# Designing a minibinder against SepF

The target is the cell division protein SepF: MAIKDFVGKMKGNEDEYMELEGEEAQVDKRMLVEVERLDNYADSDRLQRKVREGNILLVKIRDLKAKDMEELKRSVEKLRKTCLAINGDIAGLGEDWLVLTPSTAMVHREQAS

The starting binder is: SPPPYELISVIKDENGEEQVLKKEPAGGNISEVEALLLVLRDILRRRFPGYPPEAIDRVIEVVRRKIEAA

Backbone model:
Amino acid sequence: MAIKDFVGKMKGNEDEYMELEGEEAQVDKRMLVEVERLDNYADSDRLQRKVREGNILLVKIRDLKAKDMEELKRSVEKLRKTCLAINGDIAGLGEDWLVLTPSTAMVHREQAS
Amino acid sequence: SPPPYELISVIKDENGEEQVLKKEPAGGNISEVEALLLVLRDILRRRFPGYPPEAIDRVIEVVRRKIEAA
């Protein structure tokens, strides 16, 4: 309910709105929050495409990290280059997750205290 | 030997040096999933200022369920 009101304000266009759907966490018609896995290097191609489309990705890396750290490093470097190229962001959170954001969303970083 | 970089988290100081994020935003007793969701909440609040908190909470709950299914 409240999501639809907020989306209209964000875009200045009544035809675009956020809507919760059964299969997706949708913040904006053009932005989804997606939970993904990076299980092999080939997955990075799919993740690149999704972040270029303007989605926030929460990417589980636990299994690939445990199986093949070198493949994980190559995959993350590829994703990092993608995020930099689109002026998005990439950050690790904990040991098992990456957060990838498009240019319209940012991971806030604080100085160490 | 230490890895070339940590995939867990990175903090850049004012000198541009990358350092490992040493703790979760909320401290002691939260899981990695809870920390992830707090970061997501912060991202959404900054992207959509004025977004009703309950609407953000609904998005967070959907994402939590997807994480648990993954």

Every structure and outcome here is computed by a predictive model, and none comes from a binding measurement.

## Arginine 46 to glutamate

Problem: Arg46, in the binder's first helix, rests against the target's His108 and hydrogen-bonds to it. What does changing arginine 46 to glutamate do?

Solution: The variant is less likely to bind, by the model, so the starting design remains the incumbent, the best so far. No reliable pose emerges. The shorter, negative side chain probably cannot reproduce arginine's contact with the histidine.

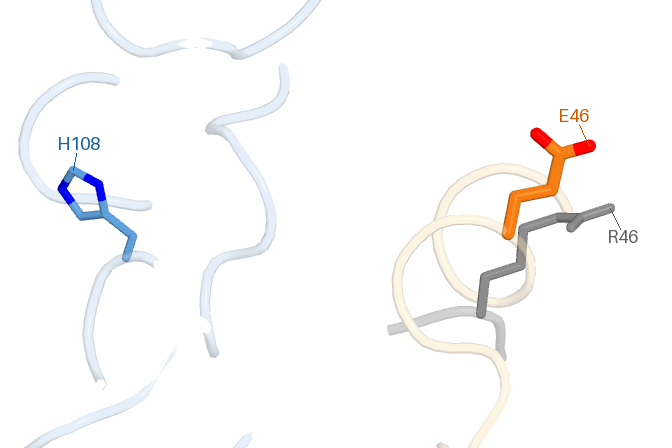
Arginine 46 to glutamate near His108, with the old side chain gray, the new one orange and target residues blue. Only one of the repeated predictions is pictured each time, with dashes for its possible hydrogen bonds; only those that persist from model to model count as bonds in the text.

## Leucine 40 to lysine

Problem: Leu40, in the binder's first helix, lies against the target's Val33. What follows from changing leucine 40 to lysine?

Solution: By the score, this is far inferior. The model cannot place the binder with confidence, plausibly because burying a charge against valine costs lysine its favorable contact with water.

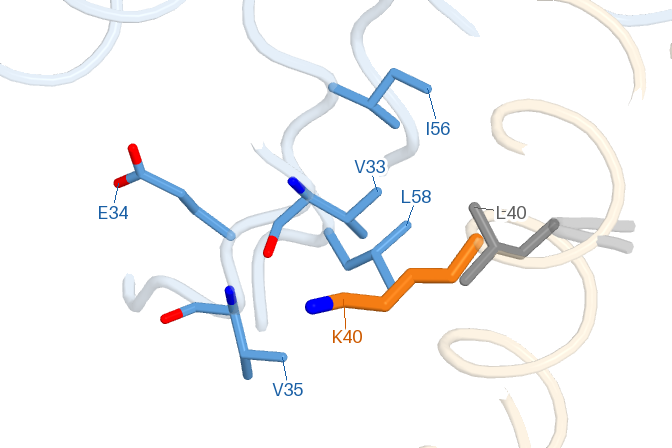
Leucine 40 to lysine, overlaid on the incumbent's pose, with target Val33, Ile56 and Leu58.

## Lysine 66 to arginine

Problem: Lys66, in the binder's second helix, touches the target's Val35. How does changing lysine 66 to arginine fare?

Solution: Predicted stability is about the same, and the incumbent stays. Arginine still meets that valine, while a shifted pose brings binder Leu7 onto target Leu93. Either long, positive side chain seems able to supply the contact.

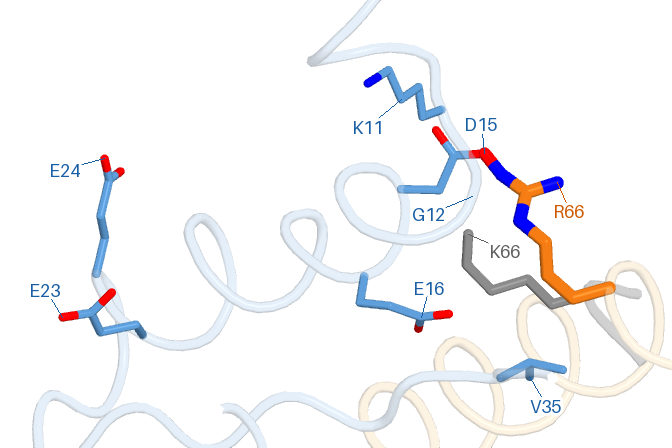
Lysine 66 to arginine, with target Glu23, Glu24 and Val35.

## Glutamate 32 to lysine, leucine 40 to methionine

Problem: In the binder's first helix, Glu32 touches the target's Gly94–Asp96 loop and hydrogen-bonds to its backbone at Glu95 and Asp96, despite Asp96's like charge. Binder Leu40 meets target Val33. What comes of changing glutamate 32 to lysine and leucine 40 to methionine?

Solution: The pair is predicted to destabilize the complex greatly, and no dependable pose remains. Losing the backbone bonds may outweigh any charge attraction gained, though methionine could also contribute.

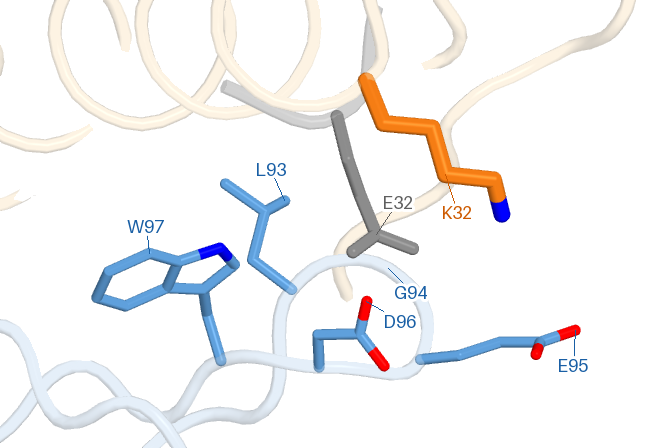
Glutamate 32 to lysine, overlaid on the incumbent's pose, with target Gly94, Glu95 and Asp96.

## Phenylalanine 48 to tyrosine

Problem: Phe48, in a binder loop, contacts the target's Phe6. What happens on changing phenylalanine 48 to tyrosine?

Solution: The score is essentially level, so the change is not kept. In a shifted pose, tyrosine touches target Val27 and Met31 and hydrogen-bonds to Asp28. That bond may merely replace one with water.

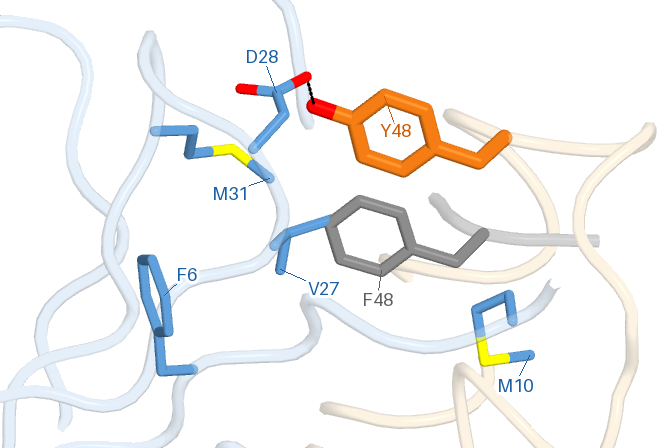
Phenylalanine 48 to tyrosine, with target Phe6, Val27, Asp28 and Met31.

## Isoleucine 67 to arginine

Problem: Ile67, in the binder's second helix, sits against the target's Val35 and Trp97. What is the effect of changing isoleucine 67 to arginine?

Solution: Binding becomes far less likely, by the model. The binder's placement is uncertain, but a long, charged side chain presumably suits this hydrophobic patch poorly.

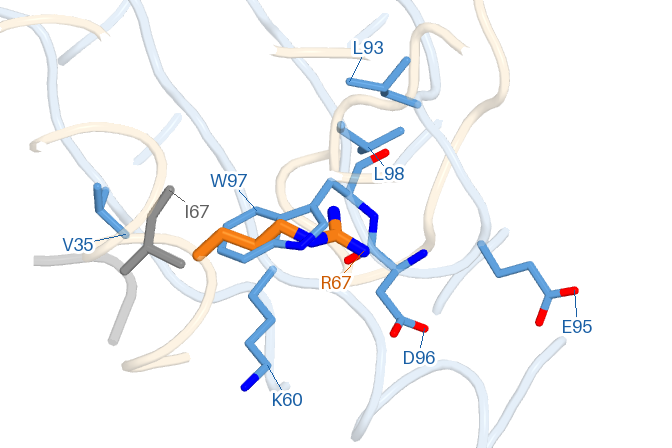
Isoleucine 67 to arginine, overlaid on the incumbent's pose, with target Val35, Lys60 and Trp97.

## Aspartate 42 to serine

Problem: Asp42, in the binder's first helix, only grazes the target's His108. How does changing aspartate 42 to serine play out?

Solution: The model finds binding about as likely as before, and aspartate stays. The pose moves, and serine makes no lasting target contact, suggesting that this position contributes little.

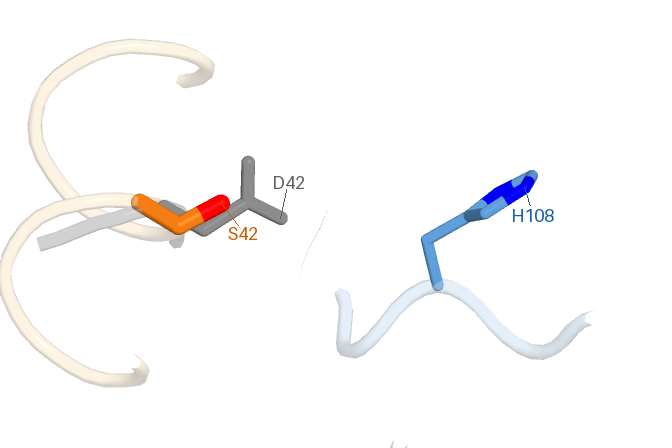
Aspartate 42 to serine, with target His108.

## Isoleucine 43 to proline

Problem: Ile43, in the binder's first helix, leans on the target's Val107. What does changing isoleucine 43 to proline do?

Solution: A large destabilization is predicted, with no trustworthy pose. Proline lacks the backbone hydrogen needed for helical bonding, so it probably distorts a helix that carries many of the contacts.

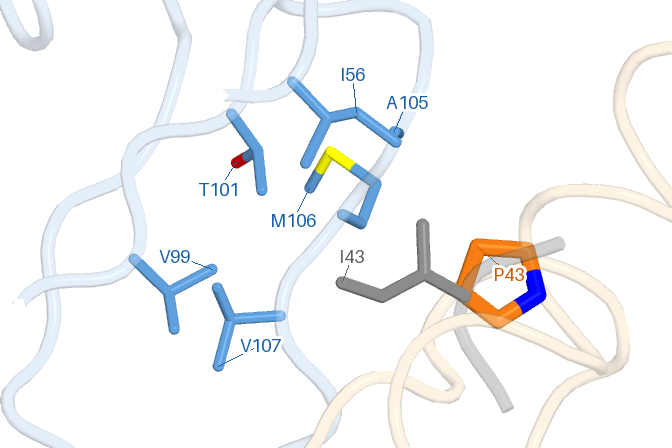
Isoleucine 43 to proline, with target Ile56, Val99 and Val107.

## Arginine 46 to leucine

Problem: The binder's Arg46 both touches and hydrogen-bonds to the target's His108. What follows from changing arginine 46 to leucine?

Solution: This variant is far inferior by the score, and its pose is unresolved. Leucine's side chain cannot hydrogen-bond. Together with the glutamate result, this suggests a need for arginine's reach and its ability to donate hydrogen bonds.

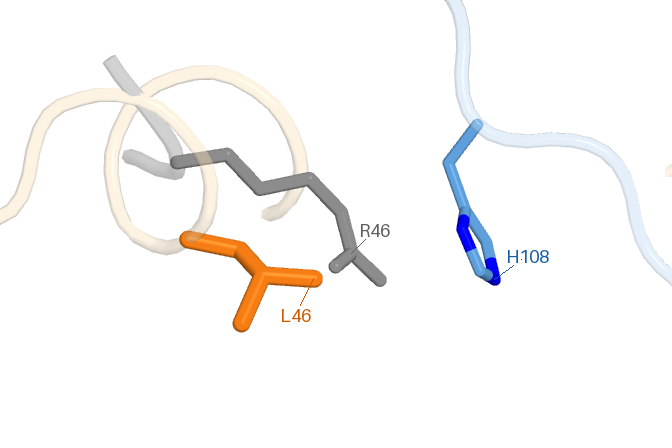
Arginine 46 to leucine, overlaid on the incumbent's pose, with target His108.

## Glutamate 32 to alanine, leucine 44 to isoleucine

Problem: In the binder's first helix, Glu32 bonds to the target backbone at Glu95 and Asp96, while Leu44 brushes target Ile56. What comes of changing glutamate 32 to alanine and leucine 44 to isoleucine?

Solution: The model rates the variant less likely to bind. Neither new residue keeps a steady target contact, although binder Tyr51 reaches target Val27 as the pose shifts. The lost backbone bonds are a likely cause, but neither change is isolated.

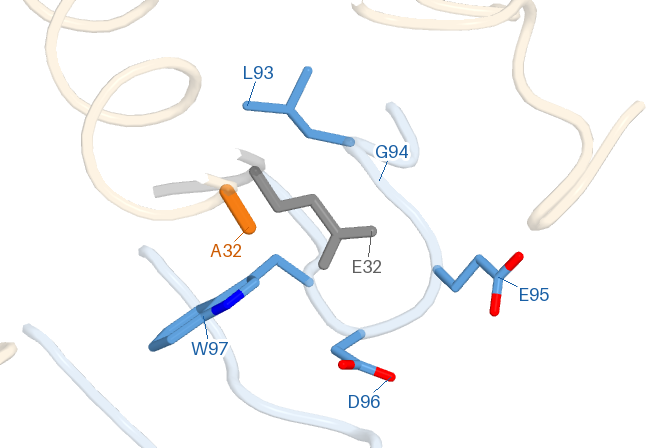
Glutamate 32 to alanine, with target Gly94, Glu95 and Asp96.

## Alanine 35 to valine, tyrosine 51 to alanine

Problem: Ala35, in the binder's first helix, skims target Leu93, and Tyr51, in a binder loop, rests on target Met18. How does changing alanine 35 to valine and tyrosine 51 to alanine fare?

Solution: The variant roughly ties by the score and is set aside. In a shifted pose, valine has no persistent contact, alanine grazes target Ile3, and binder Glu32 stops nestling against target Asp96. The tyrosine ring seems dispensable, unless the changes offset each other.

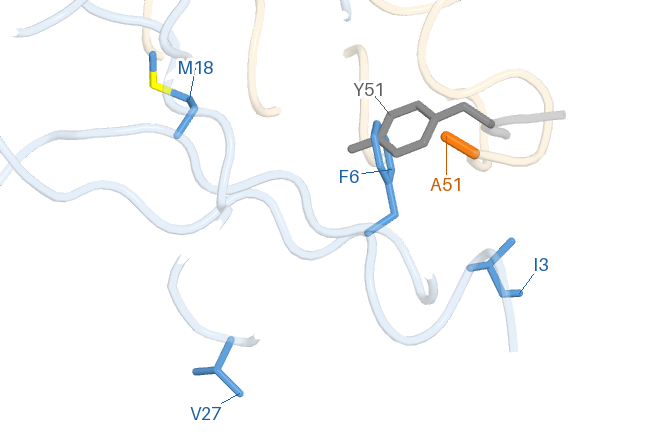
Tyrosine 51 to alanine, with target Ile3, Phe6, Met18 and Val27.

## Lysine 22 to valine, arginine 47 to tyrosine

Problem: Lys22, in the binder's second strand, has no regular target partner. Arg47, in its first helix, touches target Thr104 and hydrogen-bonds to that residue's backbone. What happens on changing lysine 22 to valine and arginine 47 to tyrosine?

Solution: The pair is predicted to stabilize the complex, and this variant becomes the incumbent. The pose adjusts, with tyrosine lying across target Thr104, Ala105 and Met106 and valine just reaching target Leu93. The ring's broader contact may repay the lost hydrogen bond, but the credit belongs to the two changes together.

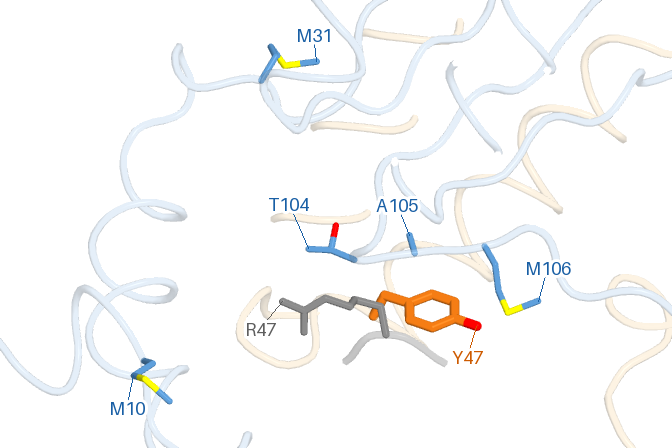
Arginine 47 to tyrosine, with target Thr104, Ala105 and Met106.

## Leucine 40 to asparagine, lysine 66 to glutamine

Problem: The binder's Leu40 and Lys66 meet Val33 and Val35, respectively, on a target strand. What is the effect of changing leucine 40 to asparagine and lysine 66 to glutamine?

Solution: By the model, the variant is much less likely to bind than the new incumbent. It has no convincing pose. A polar residue at position 40 is the likelier culprit, given the earlier lysine result there, though glutamine may add to the loss.

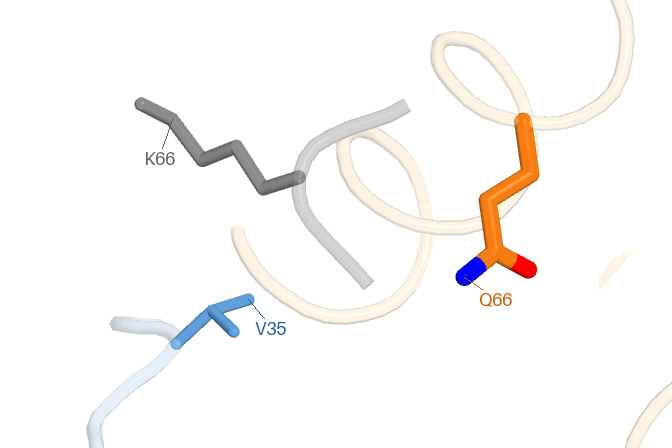
Lysine 66 to glutamine, overlaid on the incumbent's pose, with target Val35.

## Leucine 7 to valine, glutamate 32 to phenylalanine

Problem: Leu7, in a binder loop, makes no consistent target contact. Binder Glu32 now touches target Gly94, Asp96 and Trp97 and retains its backbone bonds. What does changing leucine 7 to valine and glutamate 32 to phenylalanine do?

Solution: The result is greatly inferior by the score, and the binder cannot be placed reliably. Phenylalanine is bulky and cannot make glutamate's hydrogen bonds, which probably matters more than the accompanying loop change.

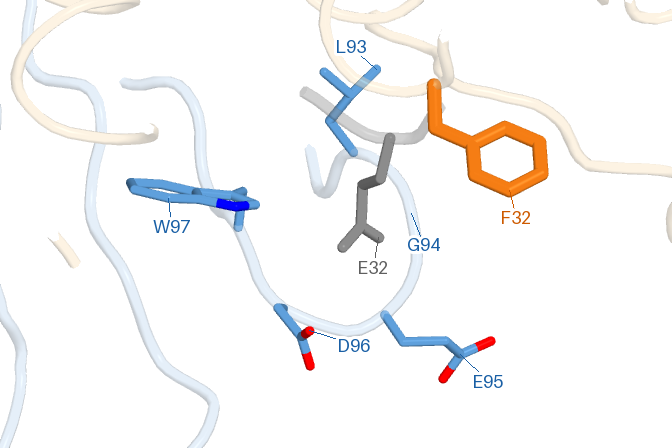
Glutamate 32 to phenylalanine, overlaid on the incumbent's pose, with target Leu93 through Trp97.

## Leucine 36 to phenylalanine

Problem: Leu36, in the binder's first helix, sits among the target's Leu58, Leu93 and Trp97. What follows from changing leucine 36 to phenylalanine?

Solution: The model predicts a much less stable complex and settles on no firm pose. Both side chains are hydrophobic, so the likely trouble is fitting a larger, rigid ring into leucine's space.

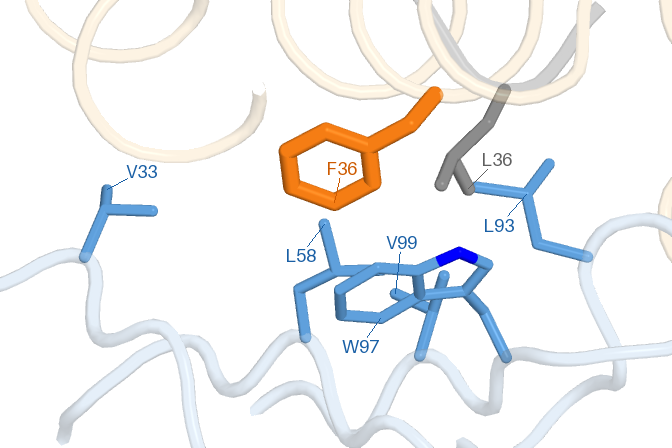
Leucine 36 to phenylalanine, with target Leu58, Leu93 and Trp97.

## Isoleucine 67 to valine

Problem: The binder's Ile67 still contacts the target's Val35 and Trp97. How does changing isoleucine 67 to valine play out?

Solution: Superior by the score, this variant takes over as the incumbent. Valine touches the same two residues, so the contacts do not explain the gain. A side chain one carbon smaller may simply fit more comfortably.

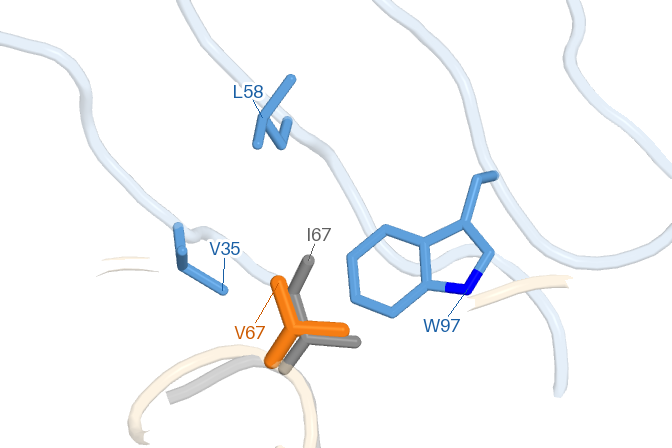
Isoleucine 67 to valine, with target Val35, Leu58 and Trp97.

## Leucine 36 to aspartate

Problem: The binder's Leu36 remains against the target's Leu58, Leu93 and Trp97. What comes of changing leucine 36 to aspartate?

Solution: Binding is far less likely, by the model, and the pose is left in doubt. Aspartate would bring a charge into a nonpolar cluster. Alongside the phenylalanine result, this suggests that both shape and hydrophobicity matter here.

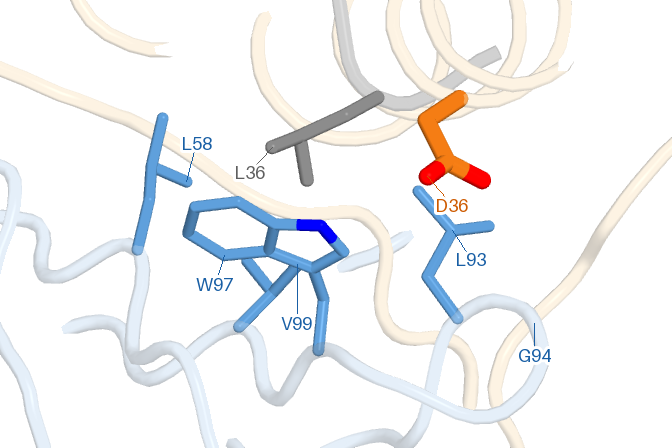
Leucine 36 to aspartate, overlaid on the incumbent's pose, with target Leu58, Leu93 and Trp97.

## Tyrosine 51 to methionine

Problem: In the incumbent, the binder's loop residue Tyr51 only brushes the target's Gln26, Val27 and Asp28. What happens on changing tyrosine 51 to methionine?

Solution: The change is predicted to stabilize the complex and is kept. Methionine settles on target Val27, and binder Val39 gains a contact with target Val107. A flexible, nonpolar chain may adapt to this target loop better than a rigid ring.

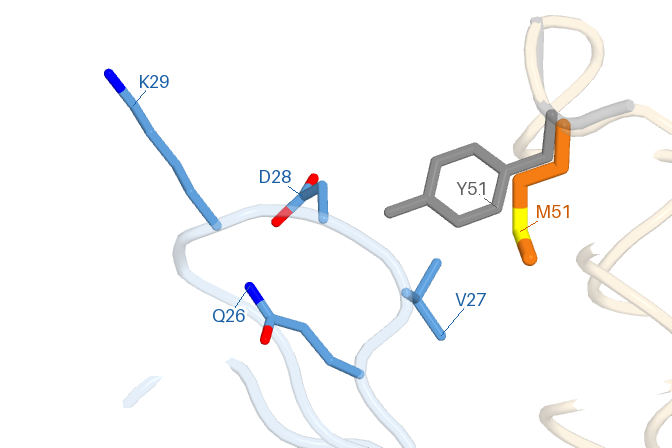
Tyrosine 51 to methionine, with target Gln26, Val27 and Asp28.

## What SepF wants from a binder

The best design combines lysine 22 to valine, arginine 47 to tyrosine, isoleucine 67 to valine and tyrosine 51 to methionine. By the model, it is far more likely to bind than the start, and its interface is confidently predicted.

Its sequence is: SPPPYELISVIKDENGEEQVLVKEPAGGNISEVEALLLVLRDILRRYFPGMPPEAIDRVIEVVRRKVEAA

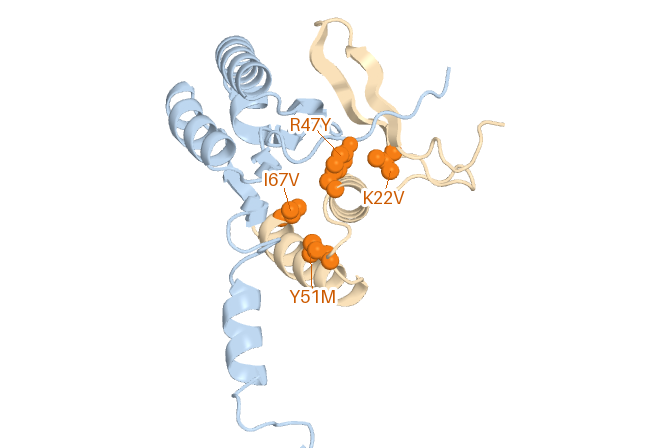
The whole final complex, with the target pale blue, the binder pale orange and side chains that differ from the start as orange spheres.

The predictions favor a hydrophobic center of carefully sized side chains: leucine at binder position 36 against target Leu58, Leu93 and Trp97, leucine at 40 against target Val33, and valine at 67 against target Val35 and Trp97. Around it, they favor methionine at 51 on target Val27 and tyrosine at 47 on target Ala105 and Met106, the tyrosine having arrived together with valine at 22.

Polar contacts appear to position this center. Binder Arg46 hydrogen-bonds to target His108, and binder Glu32 to the backbone of target Glu95 and Asp96, although the case for glutamate rests on paired changes. In the final model, the binder's Glu18 and Val20 also pair backbone to backbone with target Gly92, and its Glu17 and Glu18 form salt bridges with target Arg80 and Arg109, respectively. No variant changes those strand residues.

The model tolerates serine at binder position 42, tyrosine at 48 and arginine at 66. It disfavors charge at 36, 40 or 67, a bulky ring at 36, proline at 43, and replacements that give up the hydrogen bonds at 32 or 46.